The site on this PD-(D/E)XK nuclease domain-containing protein posed a problem of mixed chemistry. Its strands and loops placed nonpolar side chains among hydroxyls, charges and exposed backbone, and a binder that covers such polar groups generally has to make up for the water it displaces.

Target: MGRETTTGRVLEEMILPALRRAGYTWTEQTCIGCRPGGRKHKVDLVVSREGQDRALLVSMKWQEASGTAEQKVPFEAMCLADALKEGSYGKAYLVLGGPGWTLRDWYVSGALQKRLVGADDVQVATLEAFVAKANQGKL

Starting minibinder: MTKSEKFEKLLEELETKGYTLSRMRGKFLSLVLRYLTIPELQKIANEYVKESNEAETAEEEIAVILKKTKEAAEAFKKIEEAEQ

Here is the predicted structure of the unmutated complex.
Amino acid sequence: MGRETTTGRVLEEMILPALRRAGYTWTEQTCIGCRPGGRKHKVDLVVSREGQDRALLVSMKWQEASGTAEQKVPFEAMCLADALKEGSYGKAYLVLGGPGWTLRDWYVSGALQKRLVGADDVQVATLEAFVAKANQGKL
Amino acid sequence: MTKSEKFEKLLEELETKGYTLSRMRGKFLSLVLRYLTIPELQKIANEYVKESNEAETAEEEIAVILKKTKEAAEAFKKIEEAEQ
């Protein structure tokens, strides 16, 4: 199983086990609204745990080598910020997997969110950082 | 408040508060996700994801949310009655 299902493999092998170990529950591939232009906005996971009042959103992007996925990060961050505006979700994670991100440090620094309206609760994280945070129950 | 009462209160809120569809989704998901270890709720959540993804209009999606909220309330009412 490989190249064409990398996000699916990462989800099953790294992310979901960490969520389960820390007591999170989730739904997968869940519509949370619409993108600009009216297409449904599906996120990879909607996540919660006992004690959290509002669910969290998780989107993943994978880039094996430098390429066009890099320019999709600002668009998805904007869509997640829009989803949070209603106050229905507590936070959103945009998870970057794979070695191909030339802007990785800039994205995880929070600098993108300063250029977006309403993105203070959108966190861009490396896969490794996200999994570590999930294992600690600190999402 | 019992779990069935939490979902009954949510259903009333969804029907009366004039929420946007986005807020309705978030409130439903936030509550149902707390109880996904319970098989009846796992089934309801799975059906919600499928039916809401297939909905073509806001009205259809609202109907799915309301239906699944009612089903969750009923499921917990039965569970709670069996525990008495």
């Amino acid at each position: 199983m490989g190249r064409e299902t990398t996000t699916g493999r990462v989800l099953e092998e790294m992310i979901l086990p960490a969520l389960r170990r820390a007591g999170y529950t989730w739904t997968e591939q869940t519509c949370i609204g619409c993108r600009p232009g009216g297409r449904k906005h599906k996120v990879d996971l909607v996540v919660s745990r006992e004690g959290q009042d509002r669910a969290l959103l998780v989107s993943m992007k994978w880039q094996e080598a430098s390429g066009t996925a890099e320019q999709k990060v600002p668009f998805e961050a904007m869509c997640l910020a829009d989803a949070l505006k209603e106050g229905s979700y507590g936070k959103a994670y945009l998870v970057l997997g794979g070695p191909g991100w030339t802007l990785r440090d800039w994205y995880v620094s929070g600098a993108l969110q300063k250029r977006l309206v309403g993105a203070d609760d959108v966190q861009v994280a490396t896969l490794e950082a996200f999994v570590a945070k999930a294992n600690q129950g600190k999402l | 408040m019992t779990k069935s009462e939490k979902f009954e209160k949510l259903l009333e809120e969804l029907e009366t508060k004039g929420y946007t569809l986005s807020r309705m989704r978030g409130k439903f998901l936030s509550l149902v996700l707390r109880y996904l270890t319970i098989p009846e709720l796992q089934k309801i959540a799975n059906e919600y994801v499928k039916e809401s993804n297939e909905a073509e209009t806001a009205e259809e999606e609202i109907a799915v949310i309301l239906k699944k909220t009612k089903e969750a309330a009923e499921a917990f009412k039965k569970i709670e009655e069996a525990e008495q």

All structures and binding outcomes here came from computation, and none was measured. Replacements were always in the binder, and each trial was compared with its parent, the best design up to that point.

Trial 1 made the replacement N53L in helix 3, where the asparagine hydrogen-bonded to the backbone of target Q29 and C31, and its own backbone to target K40. Binding-wise, the variant was predicted to be impaired. It could not be placed reliably, but leucine's inability to make side-chain hydrogen bonds was a plausible cause.

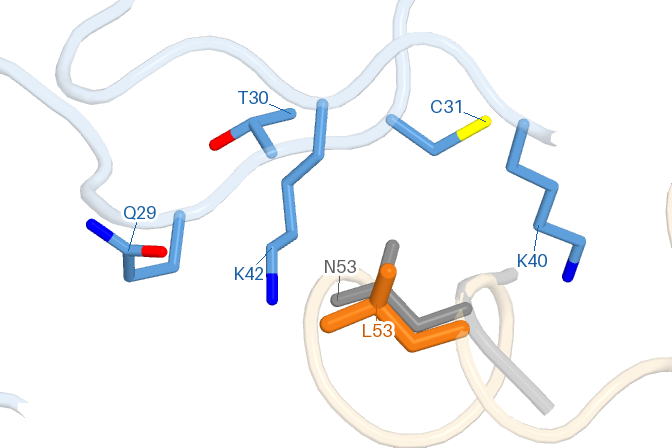
N53L near target Q29, C31 and K40, with the old side chain gray, the new one orange and target residues blue. Each close-up shows one of several predicted models, with close polar atoms joined by dashes; the description keeps to bonds found in a majority of the models.

Trial 2 combined R23I and R25K in helix 2. R23 had bonded to the backbone of target E86, while R25 lay against target I32 and bonded to its backbone. For this variant, predicted binding improved, and it became the parent. I23 and K25 rested on the same partners without those bonds, and binder T20 and R34 lost polar contacts, so the contacts did not explain the gain.

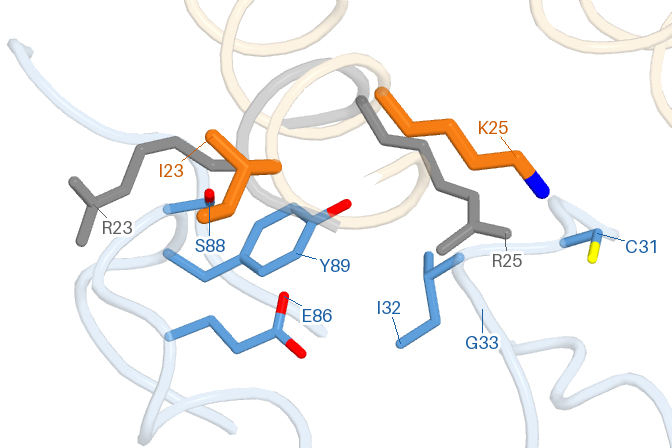
R23I and R25K near target I32 and E86.

Trial 3 paired Q42K and V49T in helix 3, where Q42 had no lasting partner and V49 sat against target T27. As far as modelled binding went, the pair was strongly detrimental. K42 remained unengaged and T49 only grazed target residues 27 to 30, suggesting that lost packing contributed.

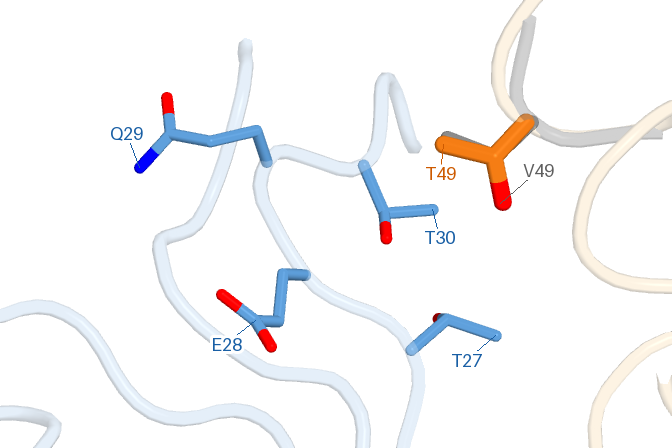
V49T beside target T27 through T30.

Trial 4 tried R34L and V49L. R34, in helix 2, had brushed target E50 and Q52, and V49 covered target T27. Versus the parent, the variant was expected to bind far worse. No dependable arrangement emerged, and the blame could not be divided.

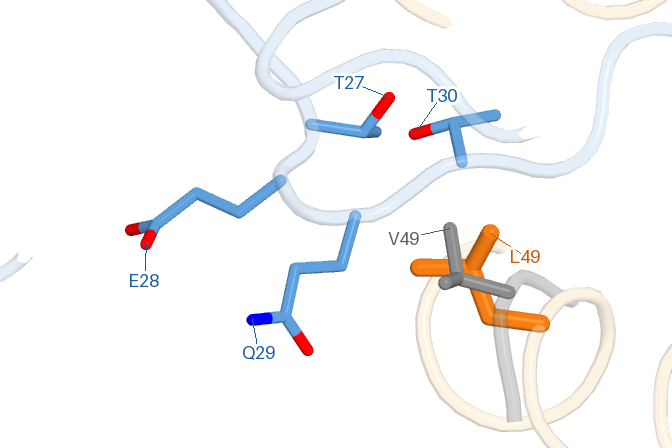
V49L with target T27, E28, Q29 and T30.

Trial 5 made V49E alone, at the same contact with target T27. Computed binding was severely impaired. The complex was uncertain, though a carboxylate would probably be costly to bury there, especially near target E28.

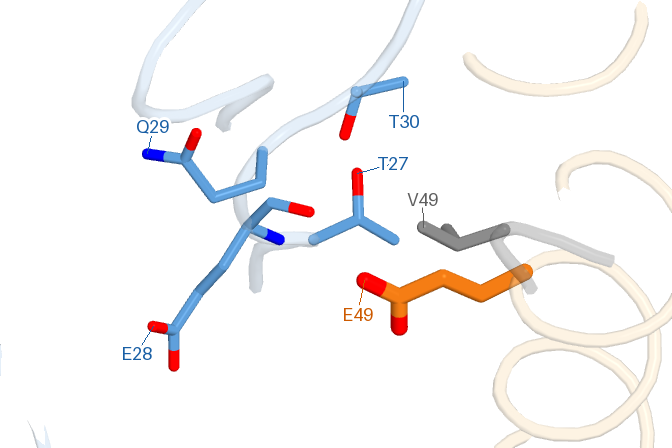
V49E facing target T27 through T30.

Trial 6 introduced S22G in helix 2, removing a hydroxyl that bonded to target E86 and the backbone of target I32. Predicted binding persisted about unchanged, and the parent was kept. G22 made only glancing contact, but gains elsewhere, including a salt bridge from binder R34 to target D53, may have compensated.

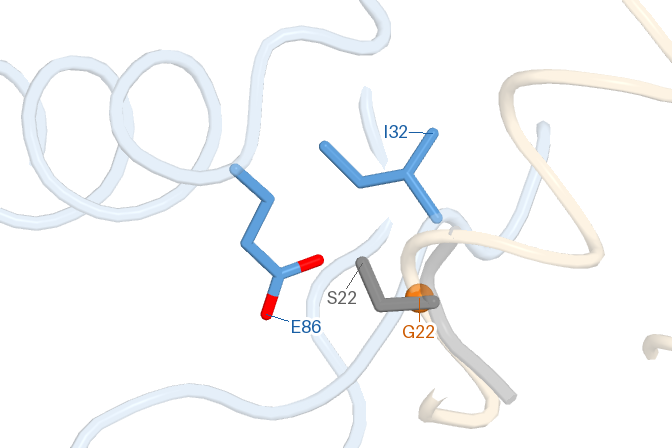
S22G near target I32 and E86.

Trial 7 combined L33M with N53L. L33, in helix 2, nestled against target W26, V46 and S48, with its backbone bonded to target T25, while N53 held the backbone of target Q29 and C31. For predicted binding, the pair was highly detrimental. No trustworthy placement was found; N53L had already hurt an earlier parent, and methionine's share was unclear.

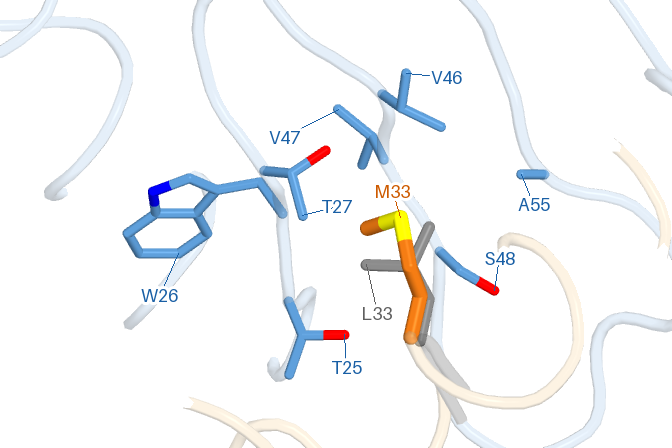
L33M among target T25, W26, V46 and S48.

Trial 8 made I23T and L29A in helix 2, shortening side chains that touched target E86 and V46, respectively. Versus the parent, the variant bound worse in the model. T23 hydrogen-bonded to target E86, but A29 scarcely reached target V46. The added polar contacts apparently did not repay the lost nonpolar packing.

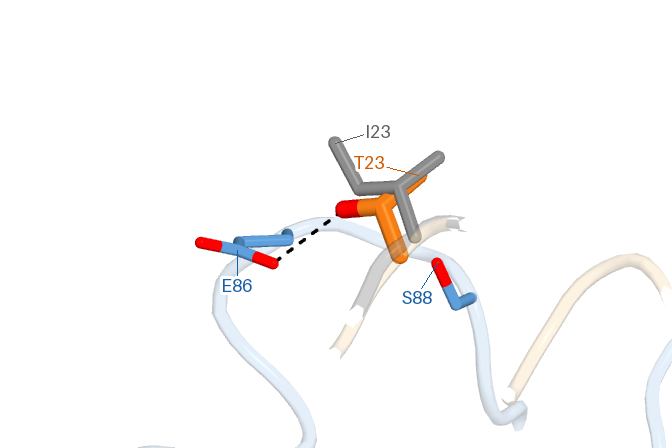
I23T beside target E86 and S88.

Trial 9 placed rings at two sites with L33F and N53F, replacing the leucine against target W26 and V46 and the amide bonded to target Q29 and C31. Binding-wise, the variant was predicted to be badly impaired. Its position was unresolved, leaving crowding and lost hydrogen bonds as possible causes.

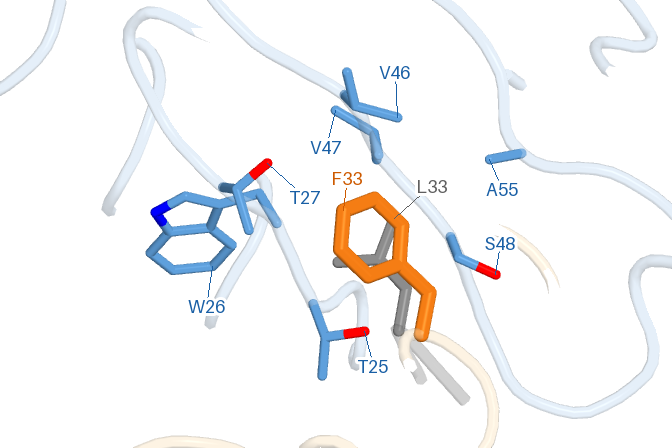
L33F near target W26, V46 and S48.

Trial 10 paired S52N in helix 3 with A55I in the following loop. Both old residues bonded through their backbones to target K40. For this variant, computed binding deteriorated sharply. There was no reliable complex to inspect, although larger side chains may have disturbed the local backbone.

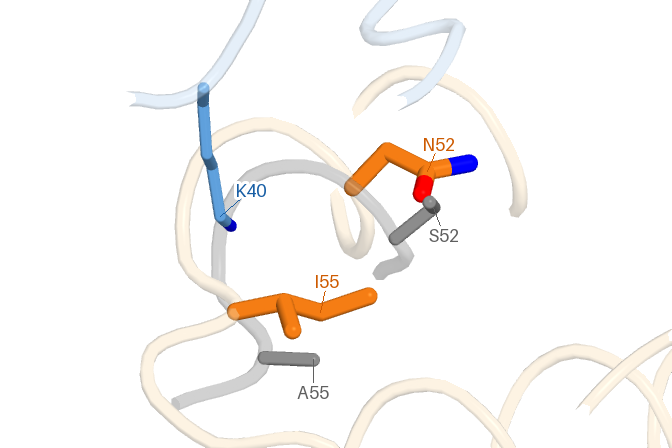
S52N and A55I near target K40, with the variant laid onto the parent's pose.

Trial 11 made I23R and K27A in helix 2, where I23 leaned on target E86 and K27 had no consistent contact. As far as predicted binding went, the pair was beneficial, and both replacements were carried forward. R23 made a backbone-to-backbone bond with target E86 and lay along target S88, while A27 skimmed target G87. Arginine's reach or the removal of an idle lysine could have helped.

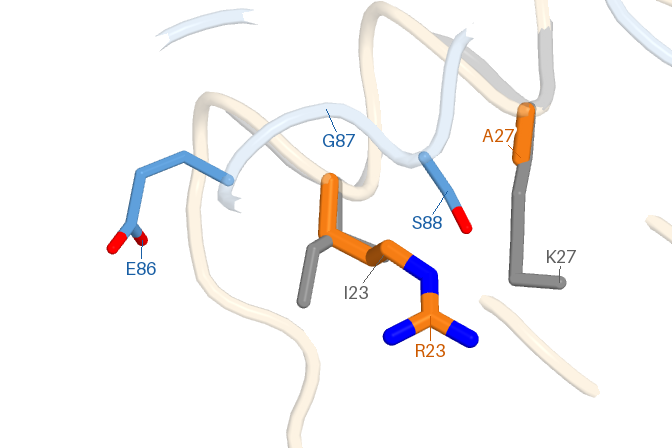
I23R and K27A beside target E86, G87 and S88.

Trial 12 tried L29I and R34K. L29 touched target V46, and R34 now rested on target D53 and bonded to the backbone of target Q52 and D53. Versus the parent, the variant was expected to bind far worse. I29 still met target V46, but K34 hardly engaged the loop. Lysine probably could not reproduce arginine's spread of hydrogen bonds, though isoleucine's branching may also have mattered.

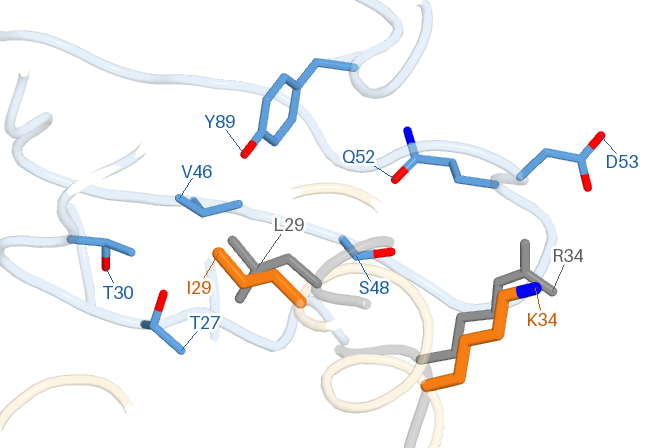
L29I and R34K with target V46, Q52 and D53.

Trial 13 combined K25Y and L33F. K25 lay on target I32 and bonded to the backbone of target C31, and L33 met target W26, V46 and S48. Modelled binding was greatly impaired. Y25 spread over target residues 31 to 33 without that bond. F33 met target T27 and V46, its backbone bond moving from target T25 to S48, and binder L29 left target V46. The rings seemed to have shifted helix 2.

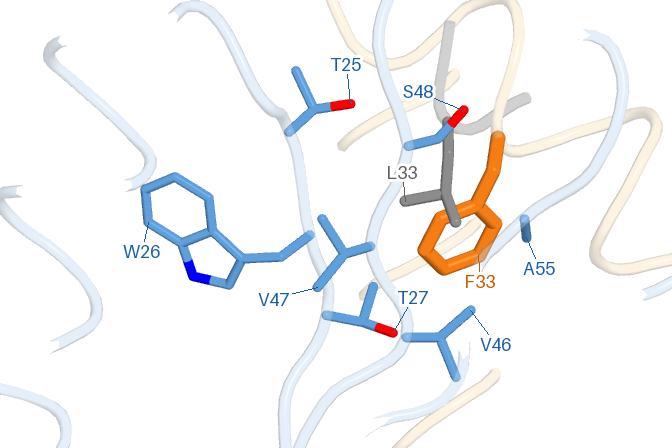
L33F amid target T25, T27, V46 and S48.

Trial 14 made L33E and L36F, changing the leucine against target W26 and V46 and a loop leucine resting on target T25. Predicted binding deteriorated steeply. No convincing placement resulted; charge on a nonpolar patch and bulk in the loop were both plausible faults.

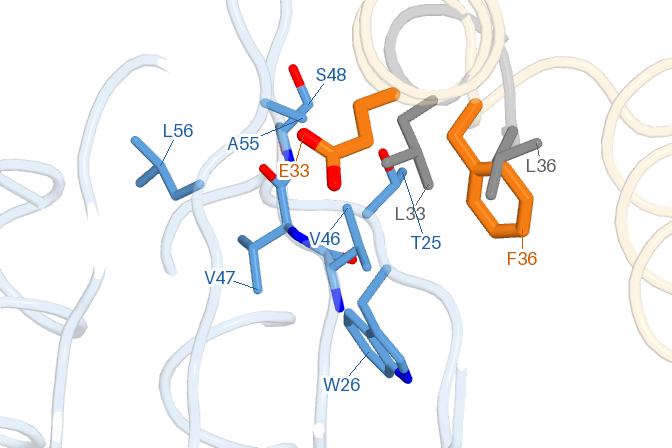
L33E and L36F near target T25, W26 and V46, with the variant laid onto the parent's pose.

Trial 15 paired S30A with N53D. S30, in helix 2, touched target R54 and bonded to the backbone of target A55, and N53 bonded to that of target Q29 and C31. For computed binding, the pair was detrimental. A30 kept only faint contact, and D53 traded those bonds for a salt bridge to target K42. Both new side chains lacked hydrogen-bond donors, a likely reason.

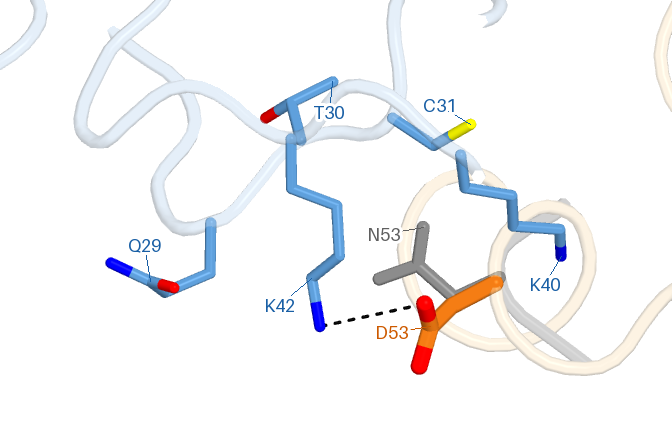
N53D near target Q29, C31, K40 and K42.

Trial 16 made L36A alone, trimming the loop residue against target T25. Versus the parent, the variant was predicted to bind far better, and it became the new parent. A36 still touched target T25, binder L33 reached target T27, and binder R34 and Q42 gained bonds to the backbone of target E50 and W26, respectively. The smaller side chain probably let both helices settle more favorably.

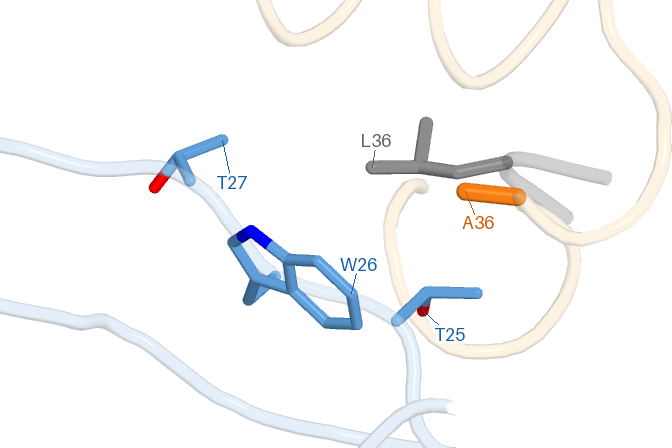
L36A beside target T25, W26 and T27.

Trial 17 tried R23Q and L29H, where R23 engaged target E86 and S88 and L29 covered target V46. Binding-wise, the variant was impaired in the model. Q23 nearly lost contact, while H29 bonded to target T27 and touched target T30 and V46. Those additions may not have offset glutamine's shorter reach or the cost of burying a polar ring.

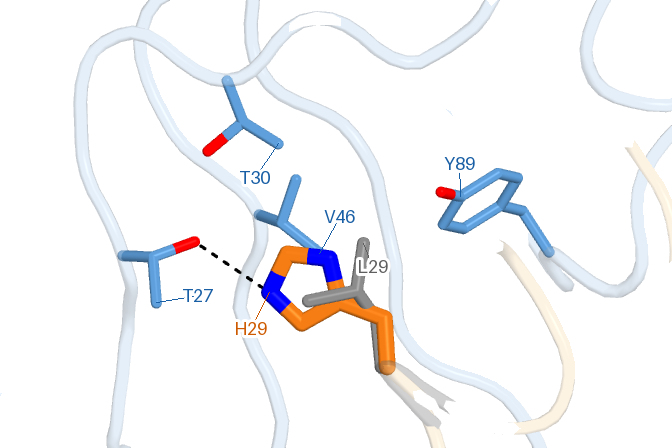
L29H among target T27, T30 and V46.

Trial 18 combined S22H and V49N. S22 now rested on target E86, and V49 on target T27 and T30. Predicted binding persisted essentially unchanged, so the parent stayed. H22 bonded to the backbone of target I32 and A83. N49 kept valine's packing and bonded to target T30 and the backbone of target E28, perhaps paying for its own burial.

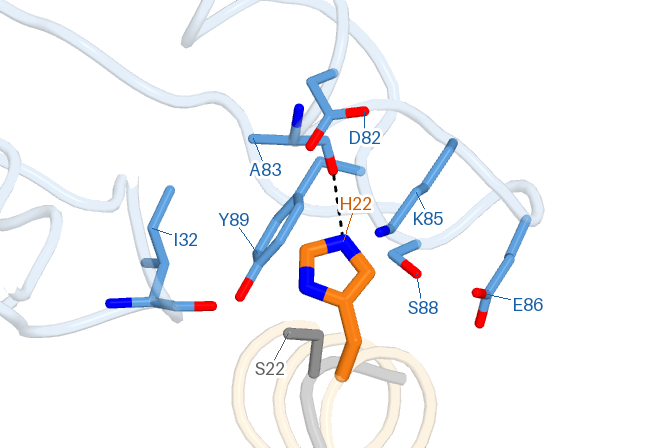
S22H near target I32, A83, K85 and E86.

The best design overall came from trial 16 and was predicted to bind far better than the start. It carried R25K, K27A and L36A, with position 23 returned to arginine.

Final minibinder: MTKSEKFEKLLEELETKGYTLSRMKGAFLSLVLRYATIPELQKIANEYVKESNEAETAEEEIAVILKKTKEAAEAFKKIEEAEQ

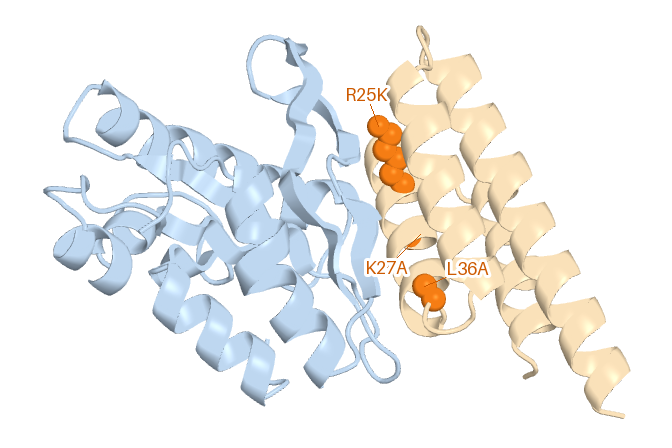
The final complex, with the target pale blue, the binder pale orange and side chains differing from the start as orange spheres.

The predictions favored a nonpolar center, with binder L29 and L33 against target V46 and its neighbors. Around it they favored side chains that donate hydrogen bonds to the target's backbone, namely binder K25, S30, R34, Q42 and N53, along with R23 beside target E86 and S88. Binder position 36 did best as a small alanine. Position 49 suited valine, with asparagine tolerated alongside S22H, and position 22 was permissive. The clearest things to avoid were glutamate at 49 and leucine at 53. Every variant that replaced L29, S30, L33 or R34 also fared worse in prediction, though each carried a second replacement, so the evidence for keeping those residues was less direct.